Biochemist: The target is TsaE, from a Candidate Phyla bacterium, possibly only one domain of it. In bacteria, TsaE is an ATPase that helps make the tRNA modification t6A. The binder is a minibinder of 91 residues. Here are the two starting sequences.
Target: MTRKIISKNSKATQKLATQLAKNLLKAKTYELKSRIMGLTGDLGAGKTTFVQGFLRALGIKGRITSPTFLIFKPYKIKVRGLKFEFQGSTVYHVDCYRLHKPSNITKLGFKKILKNPENIILIEWAEKIKKILPKNTIWIKFFHGKKENERVIEIK
Starting binder: MNKDEYDKIDLVLILGSFLFYLKLLREEGIYIEEEKEYIEEVSDEQKDQIKEGLELLDKLFETGKGEKFGIDPEAKKIVKKLVEEYLKKNQ

A model of the two together, with the target as the first chain:
Amino acid sequence: MTRKIISKNSKATQKLATQLAKNLLKAKTYELKSRIMGLTGDLGAGKTTFVQGFLRALGIKGRITSPTFLIFKPYKIKVRGLKFEFQGSTVYHVDCYRLHKPSNITKLGFKKILKNPENIILIEWAEKIKKILPKNTIWIKFFHGKKENERVIEIK
Amino acid sequence: MNKDEYDKIDLVLILGSFLFYLKLLREEGIYIEEEKEYIEEVSDEQKDQIKEGLELLDKLFETGKGEKFGIDPEAKKIVKKLVEEYLKKNQ
């Protein structure tokens, strides 16, 4: 069932992302439907803002930008008191904007990254690789709202 | 640029992403005994495609189009160094 959330500004978008990250950390691995989130929406619609809030909730600090020169950037989860099954887990911030041919992303071992249940994967422009993503991928769609800083965020 | 040329650049960037991952693991103090546990072996055809992709990436920056493609000059330098070192080691 699709949830629709109206976010008034970037801080609200980051707070939503923080809540989703905390919910993921509370779930047992065998109870998770997916740790793969496909982020879609136009440039400036809030995808990277969402990723910043999500990664910071996982204890990742410093400058968080889209991996413009790489297809993906890995991060180690660093949350104090985290359950043992998440300690040492890798979060991948993926940006498919660059990919000319979507099937190229499967080359050189990316499928192993997708199949590893310990990985958390956030994919900007994920519609470009929809065919290779698991059916249970969580889709998060970002739209501009009525006001300048407002976003409409749909979660499936 | 044509479809095949973009495919070669994609391959360079994908390989670069994996090599950057290995670099971060080493910076975290993780010993990597065999890189093939993290990167699938690159075929001879793929090595040729990667070499050509590096040349195409250089050409993009020479013509000023690299930044419009979303690849900044510092990132290009890092990827190029990592990929060239990989190709030399795995000849």
What does the site look like?

Structural biologist: It mixes greasy and basic surface. Loops and strands supply Pro67, Phe69, Phe72, Pro74 and Tyr92, while a helical region adds Asn104, Leu108, Lys112 and Ile113. His100 and Lys101 sit on a loop between them. The binder lays its long first helix across much of this, helped by helix 2 and the stretch around residues 69 to 79. The structures and the binding outcomes we discuss are all computed, not measured.

Biochemist: Start in helix 1, with p.Tyr21Asn. What becomes of it?

Structural biologist: It is strongly favored by the calculation and becomes the running best. Tyr21 rests on the target's Pro74. Asn21 keeps that contact and its side chain adds a hydrogen bond to the backbone of the target's Phe72. A compact amide probably suits this spot because it can serve both. Nearby, the binder's Phe20 also gains Pro67 and Phe69.

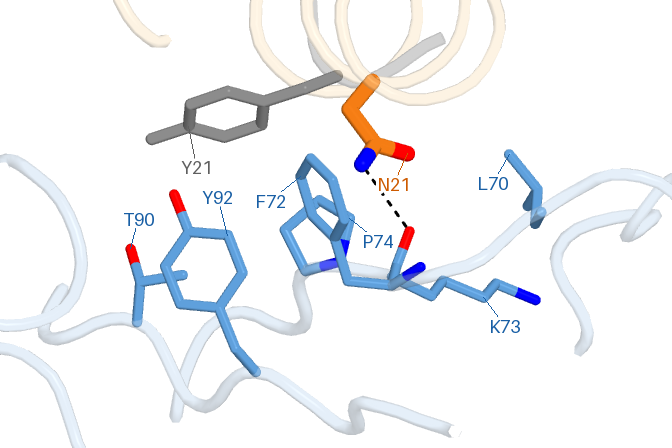
Close-up of p.Tyr21Asn, old side chain gray and new one orange, with target residues including Phe72 and Pro74 in blue. The close-ups each come from a single predicted structure, whose polar contacts are dashed; the description keeps to bonds found in a majority of the models.

Biochemist: Next is a triple: p.Asp10His in helix 1, p.Ile71Leu in a loop and p.Val79Glu in helix 5.

Structural biologist: That design is strongly disfavored, so the running best stands. Before the change, Asp10 hydrogen-bonds to His100, Lys101 and Asn104, Val79 covers the target's Phe69, and Ile71 makes only marginal contact. Afterwards the predicted complex is too uncertain to read contact by contact. Losing an acid beside Lys101 and placing one against Phe69 are both plausible costs, but the three replacements can't be separated.

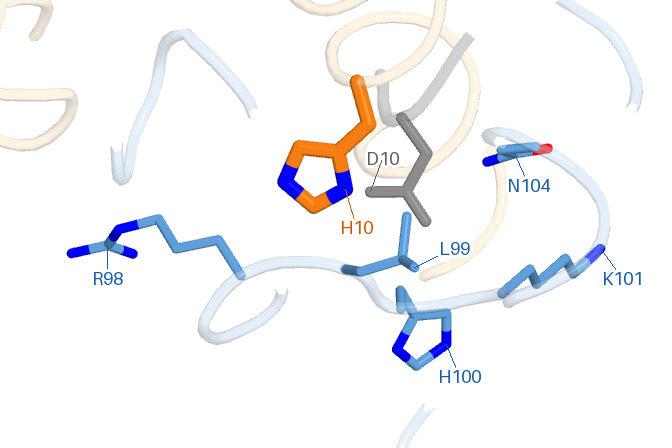
Close-up of p.Asp10His with the target's Arg98, Leu99, His100, Lys101 and Asn104.

Biochemist: Now p.Ala75Asp, by itself, in helix 5.

Structural biologist: Strongly disfavored, and not carried forward. Ala75 sits against the target's Pro67 and Thr68. Asp75 leans on Phe69 instead, and the design also loses a backbone hydrogen bond from the binder's Asp72 to Thr68. A charged group resting on an aromatic ring, with no polar partner, is a likely part of the problem.

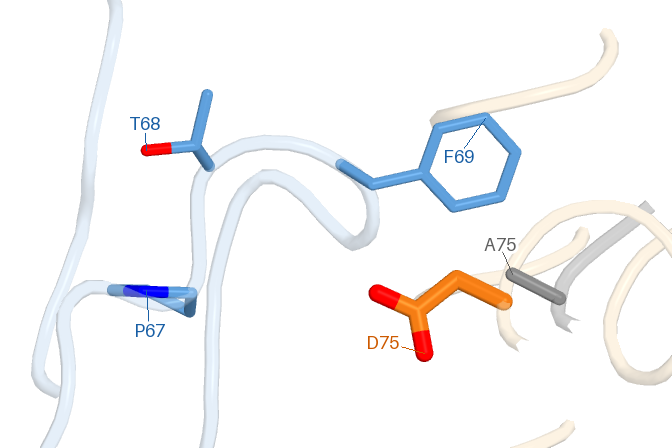
Close-up of p.Ala75Asp with the target's Pro67, Thr68 and Phe69.

Biochemist: Then p.Ala75Asp again, this time alongside p.Lys3Glu in helix 1 and p.Ile30Glu in the loop after it.

Structural biologist: This combination is favored, and all three replacements join the running best. Asp75 now hydrogen-bonds to both the side chain and the backbone of the target's Thr68, while still touching Pro67. Glu3 gains a hydrogen bond to His100, where Lys3 had no lasting partner. Glu30 gives up Ile30's contact with Lys76 and finds no steady replacement. Asp75 may do better here because it has found a polar partner, but which replacement drives the gain is unresolved.

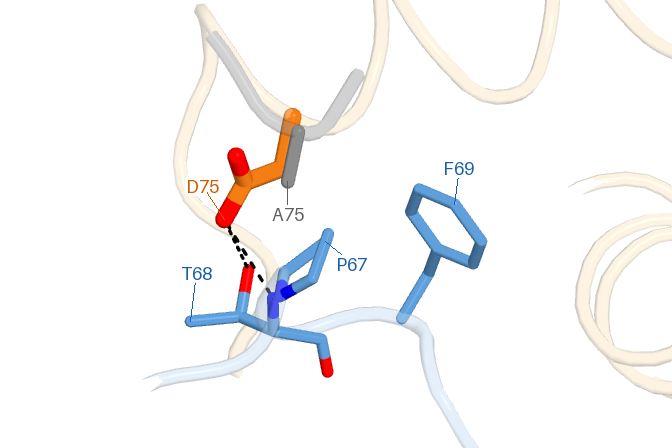
Close-up of p.Ala75Asp in the triple replacement, with the target's Pro67, Thr68 and Phe69.

Biochemist: Back to position 21, with p.Asn21Gln. It is the same amide on a longer stem.

Structural biologist: The calculation strongly disfavors it. Gln21 still touches Pro74 and picks up Tyr92, including a hydrogen bond, but the bond to the backbone of Phe72 is gone. The extra length seems to trade a valuable partner for a poorer one. Contacts elsewhere slip too, among them the binder's Ile14 with the target's Ile105.

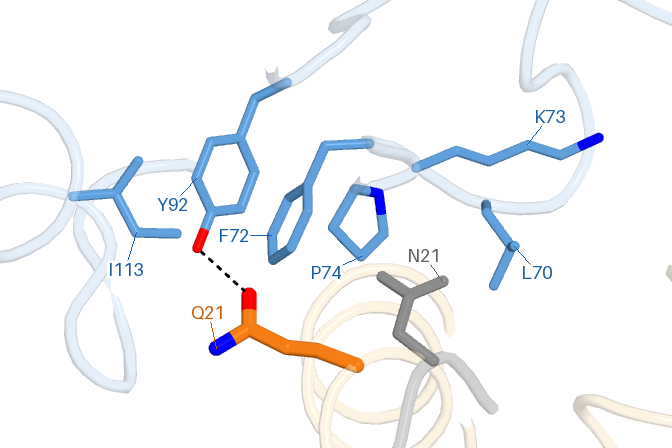
Close-up of p.Asn21Gln with target residues including Phe72, Pro74 and Tyr92.

Biochemist: At the far end of helix 1, what about p.Glu28Asp?

Structural biologist: Strongly disfavored, surprisingly for a replacement that keeps the charge. Glu28 only just reaches the target's Arg63, and Asp28 has no steady contact at all. That small loss doesn't explain so large a drop, and nothing else in the interface does either. The running best is unchanged.

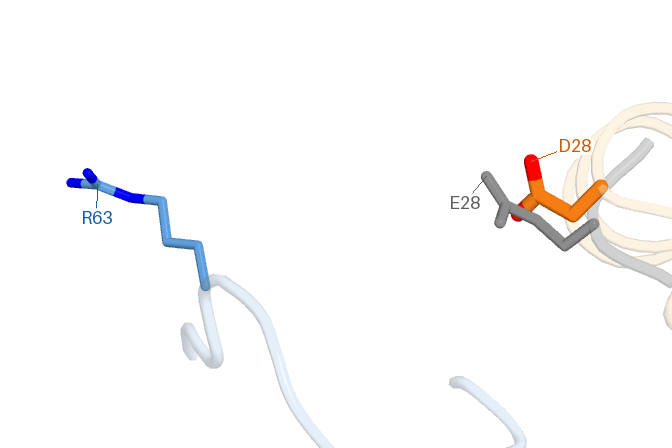
Close-up of p.Glu28Asp with the target's Arg63.

Biochemist: In the middle of that helix, consider p.Phe18Asn.

Structural biologist: It is disfavored, though less severely than the last one. Phe18 fills a greasy patch formed by the target's Phe72, Leu108, Gly109 and Ile113. Asn18 keeps only Phe72 from that set and gains a side-chain hydrogen bond to the backbone of Leu108. One polar contact probably can't repay the buried hydrophobic surface. So asparagine, useful at position 21, is a poor choice three residues away.

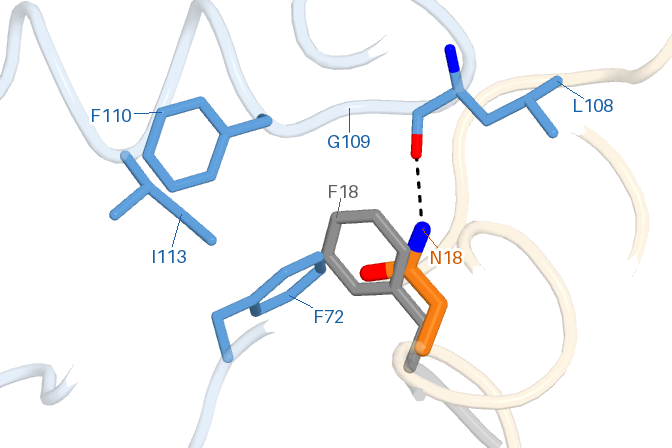
Close-up of p.Phe18Asn with target residues including Phe72, Leu108 and Ile113.

Biochemist: Moving to helix 2, how does p.Glu35Tyr fare?

Structural biologist: It comes out level, neither favored nor disfavored, and isn't adopted. Glu35 hydrogen-bonds to the target's Tyr92; Tyr35 lies against Tyr92 and Pro74 instead. Around it, the binder's Glu41 gains a salt bridge with Lys112 while Glu40 loses its side-chain contacts with Leu108, Gly109 and Lys112. An aromatic contact seems to stand in for a polar one here.

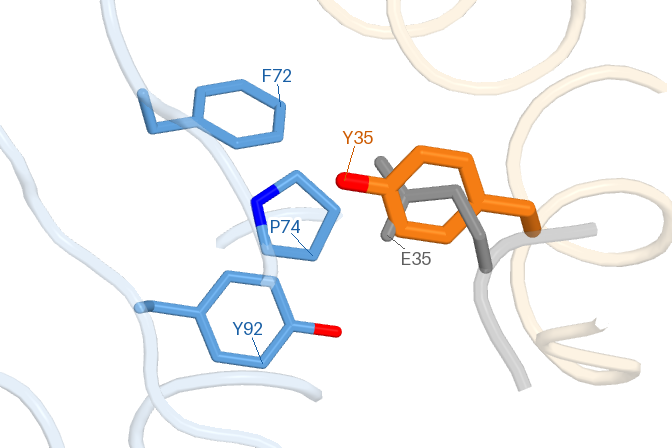
Close-up of p.Glu35Tyr with the target's Phe72, Pro74 and Tyr92.

Biochemist: And p.Val79Thr in helix 5? The two side chains are nearly the same size.

Structural biologist: Size doesn't rescue it: the replacement is strongly disfavored. Val79 sits snugly on the target's Phe69, whereas Thr79 has only a fleeting contact. The added hydroxyl is a likely handicap beside an aromatic ring. The design also loses contacts to Arg98 from the binder's Leu13 and Ile71, so the damage isn't purely local.

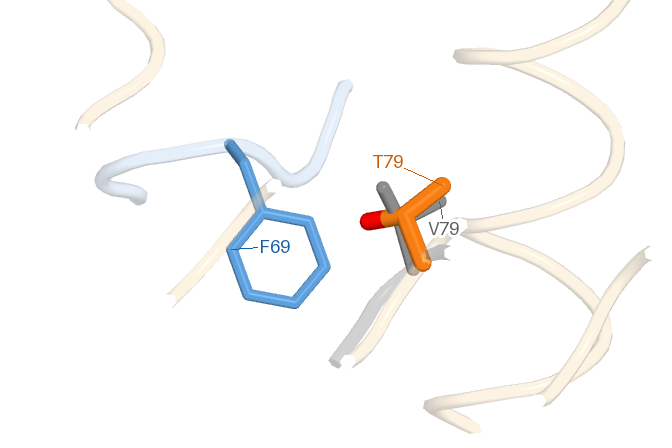
Close-up of p.Val79Thr with the target's Phe69.

Biochemist: Helix 1 again, with p.Ile14Glu.

Structural biologist: Strongly disfavored. Ile14 nestles among the target's Leu99, Asn104, Ile105 and Leu108. With Glu14 the prediction no longer settles on a trustworthy arrangement, so there are no new contacts to describe. The simplest inference is that a negative charge is costly in such a greasy setting.

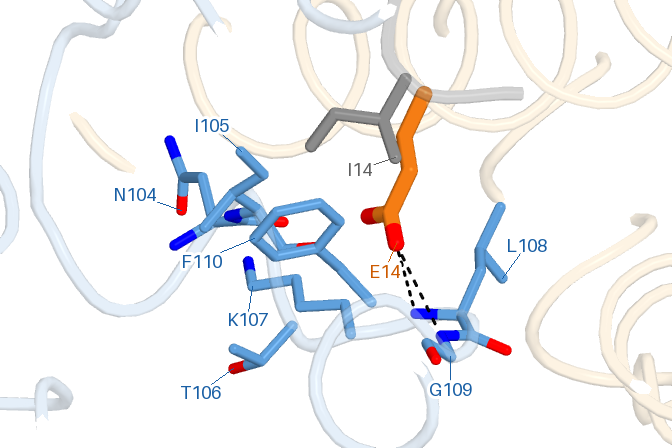
Close-up of p.Ile14Glu with target residues including Asn104, Ile105 and Leu108.

Biochemist: Another triple: p.Asp7Val and p.Asn21Val in helix 1, with p.Glu34Lys in helix 2.

Structural biologist: This design is also strongly disfavored, and its predicted complex is again too uncertain to interpret. In the running best, Asp7 forms a salt bridge with the target's Lys101 and a hydrogen bond with Asn104, Asn21 bonds to the backbone of Phe72, and Glu34 comes just within reach of Lys76. Valine can't replace those polar side-chain interactions, which probably matters, though the share of each replacement is unknown.

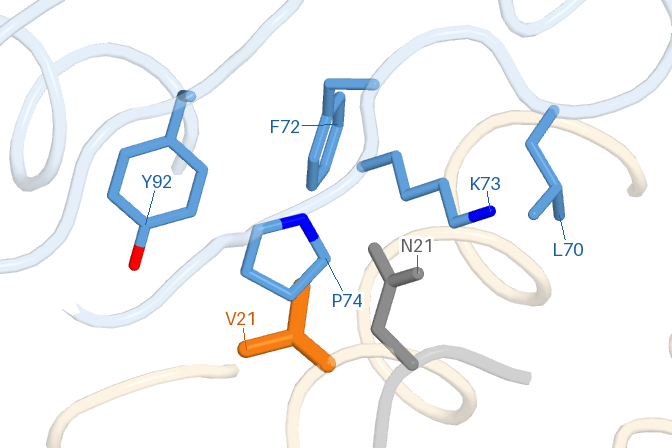
Close-up of p.Asn21Val with target residues including Phe72, Pro74 and Tyr92.

Biochemist: In the loop after helix 2, what does p.Glu40Leu do?

Structural biologist: It is strongly disfavored. Glu40 lies along the target's Leu108, Gly109 and Lys112, but Leu40 keeps only a faint contact with Leu108. Perhaps this loop prefers a polar side chain to a greasy one. The rest of the interface shifts as well: the binder's Asp10 loses Leu99 and its bond to the backbone of His100, and Glu3 loses its hydrogen bond to His100. The local change may therefore not be the whole story.

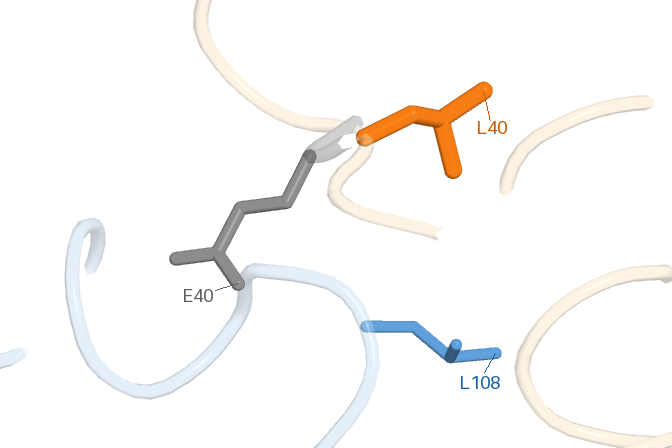
Close-up of p.Glu40Leu, with the old binder laid onto the new pose, and the target's Leu108.

Biochemist: Position 79 once more, as p.Val79Met.

Structural biologist: This one is favored, and Met79 enters the running best. Like Val79, it sits on the target's Phe69. The longer, still greasy side chain may simply cover that ring better. The binder's Asp75 also touches Phe69 now, but it does so in the disfavored Glu28Asp and Val79Thr designs too, so that contact is weak evidence for the gain.

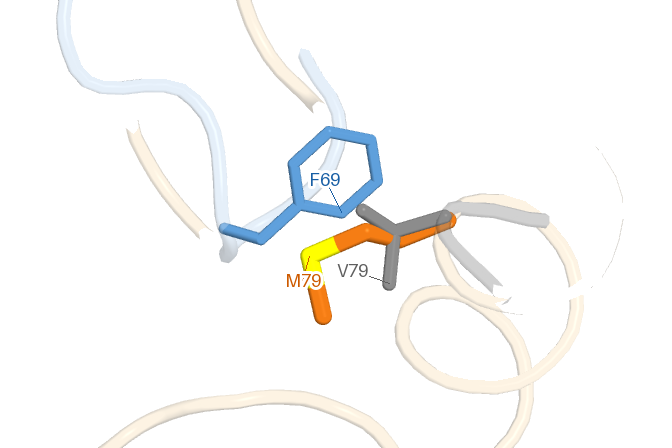
Close-up of p.Val79Met with the target's Phe69.

Biochemist: What about a bigger aromatic in helix 1, p.Phe20Trp?

Structural biologist: The calculation is indifferent, and the running best keeps Phe20. Both side chains rest on the target's Pro67, Phe69 and Leu70. The binder's Leu24 gains a contact with Ile64, with no visible benefit. The site appears to accept either aromatic ring.

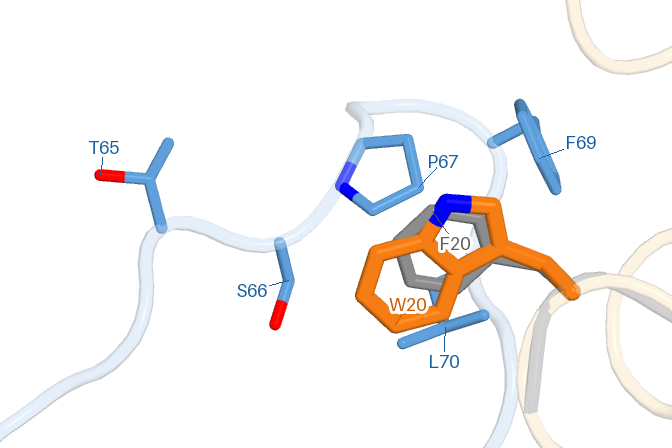
Close-up of p.Phe20Trp with target residues including Pro67, Phe69 and Leu70.

Biochemist: Now p.Asp7Asn and p.Asp10Glu in helix 1, together with p.Asp75His in helix 5.

Structural biologist: Together they are strongly disfavored. Asn7 loses the salt bridge with Lys101 and the hydrogen bond with Asn104. Glu10 keeps most of Asp10's hydrogen bonds, though it no longer lies against Asn104. His75 retains Phe69 but drops Pro67 and both hydrogen bonds to Thr68. Giving up a negative charge beside a lysine is a likely cost, yet no single replacement can be blamed.

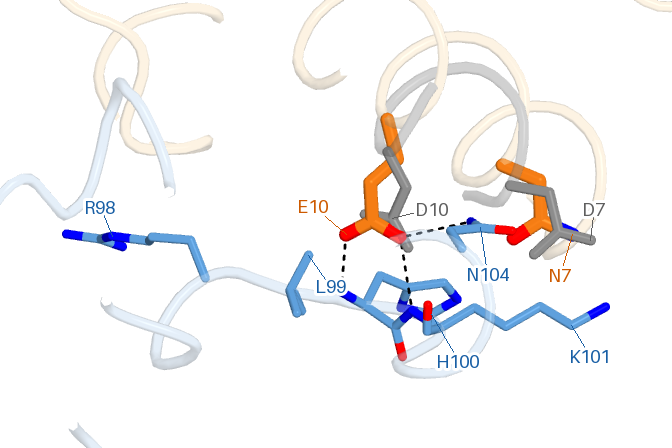
Close-up of p.Asp7Asn and p.Asp10Glu with target residues including His100, Lys101 and Asn104.

Biochemist: A triple spread across the binder: p.Tyr6Ala in helix 1, p.Glu40Arg in the loop and p.Phe69Ile in helix 4. That last one is the binder's own Phe69.

Structural biologist: It lands about even with the running best, so nothing is carried forward. Ala6 still touches the target's His100, and Ile69 keeps the backbone hydrogen bond to Arg98, which doesn't depend on the side chain. Arg40 has no steady contact, losing Leu108 and Gly109. Meanwhile the binder's Asp7 gains a salt bridge with Lys107. Gains and losses may offset one another, so this isn't proof that each replacement is harmless.

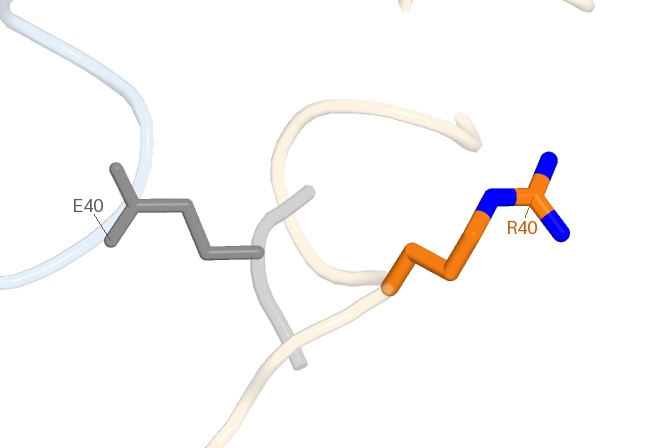
Close-up of p.Glu40Arg, with the old binder laid onto the new pose and no target residue close enough to be drawn.

Biochemist: In helix 2, how about p.Tyr38Leu?

Structural biologist: Disfavored. Tyr38 covers the target's Lys112 and Ile113 and hydrogen-bonds to Asn116 and Asn119. Leu38 abandons all four for a slight brush with Leu108. Leucine has neither the ring nor the hydroxyl, which plausibly accounts for much of the loss. Polar contacts from the binder's Glu30 to Lys78 and Glu35 to Tyr92 disappear as well.

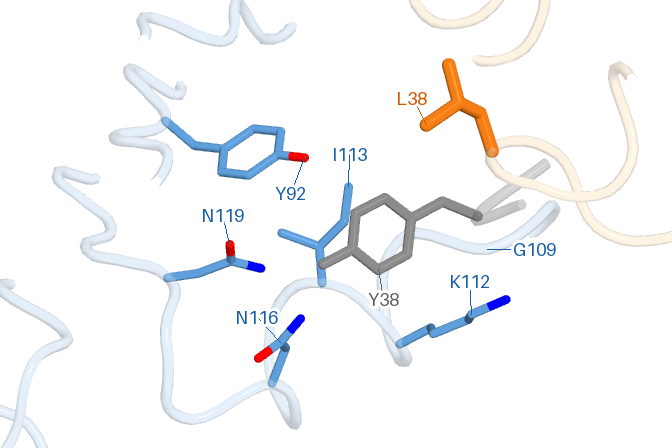
Close-up of p.Tyr38Leu with target residues including Lys112, Ile113, Asn116 and Asn119.

Biochemist: And p.Gln46Tyr in helix 3, p.Ile71Ala in the loop and p.Met79Leu in helix 5, all at once?

Structural biologist: The set is strongly disfavored. Tyr46 actually gains contact with Lys107 and Leu108, and Leu79 still sits on Phe69. Ala71, however, loses Ile71's hold on Phe69, consistent with its smaller greasy surface. Contacts also vanish farther away, including the binder's Leu25 with Pro74 and Tyr38 with Asn116. The three effects remain tangled.

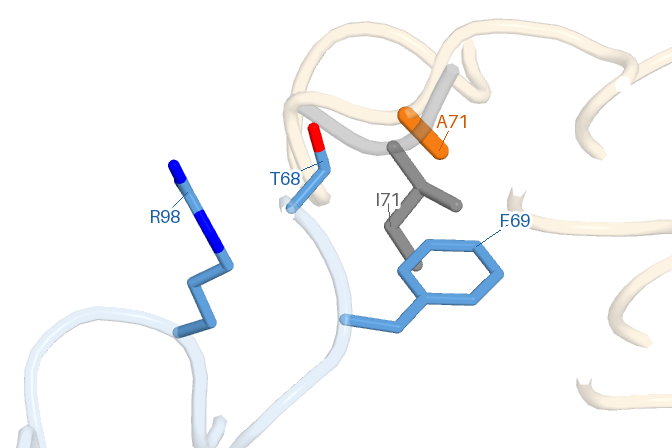
Close-up of p.Ile71Ala with the target's Thr68, Phe69 and Arg98.

Biochemist: Which design finishes on top?

Structural biologist: The one carrying Glu3, Asn21, Glu30, Asp75 and Met79. The calculation strongly favors it over the starting binder.
Final binder: MNEDEYDKIDLVLILGSFLFNLKLLREEGEYIEEEKEYIEEVSDEQKDQIKEGLELLDKLFETGKGEKFGIDPEDKKIMKKLVEEYLKKNQ

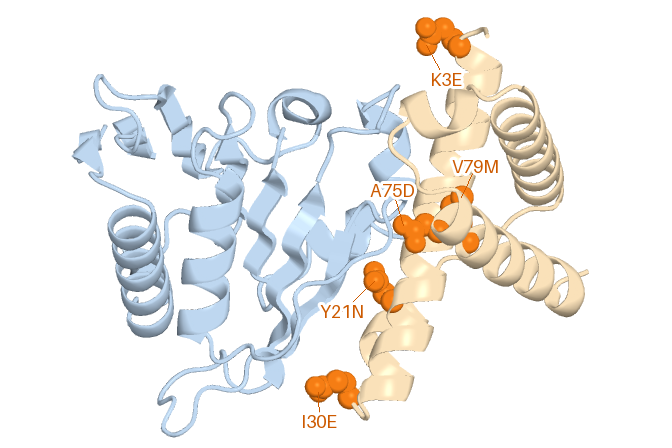
The whole final complex, target pale blue and binder pale orange, with the side chains that differ from the start as orange spheres.

Biochemist: So what do the predictions say this target wants from a binder?

Structural biologist: They favor a greasy core on helix 1, with Ile14 and Phe18 facing the Leu108 region; glutamate at 14 and asparagine at 18 both lose ground. Position 20 suits an aromatic, and tryptophan serves as well as phenylalanine. Position 21 wants a short amide that reaches the backbone of Phe72, since glutamine misses it.

Biochemist: And beyond that helix?

Structural biologist: Tyr38 seems to earn its place through both its ring and its polar contacts. Position 79 favors a greasy side chain over the target's Phe69: methionine is preferred to valine, threonine is disfavored, and leucine appears only in a disfavored group. Position 35 accepts glutamate or tyrosine. At 40, glutamate is a sound choice and leucine a poor one, while arginine passes only within a level triple.

Biochemist: What about charge?

Structural biologist: The target's lysines and His100 make acids at 7 and 10 look sensible, though those positions were changed only in groups. Asp75 is favored only alongside Glu3 and Glu30, and is disfavored alone in the earlier background. The predictions favor keeping charge out of the greasy core, not trading a well-placed polar group for a merely similar one, and leaving Glu28 alone, even though the contacts don't say why.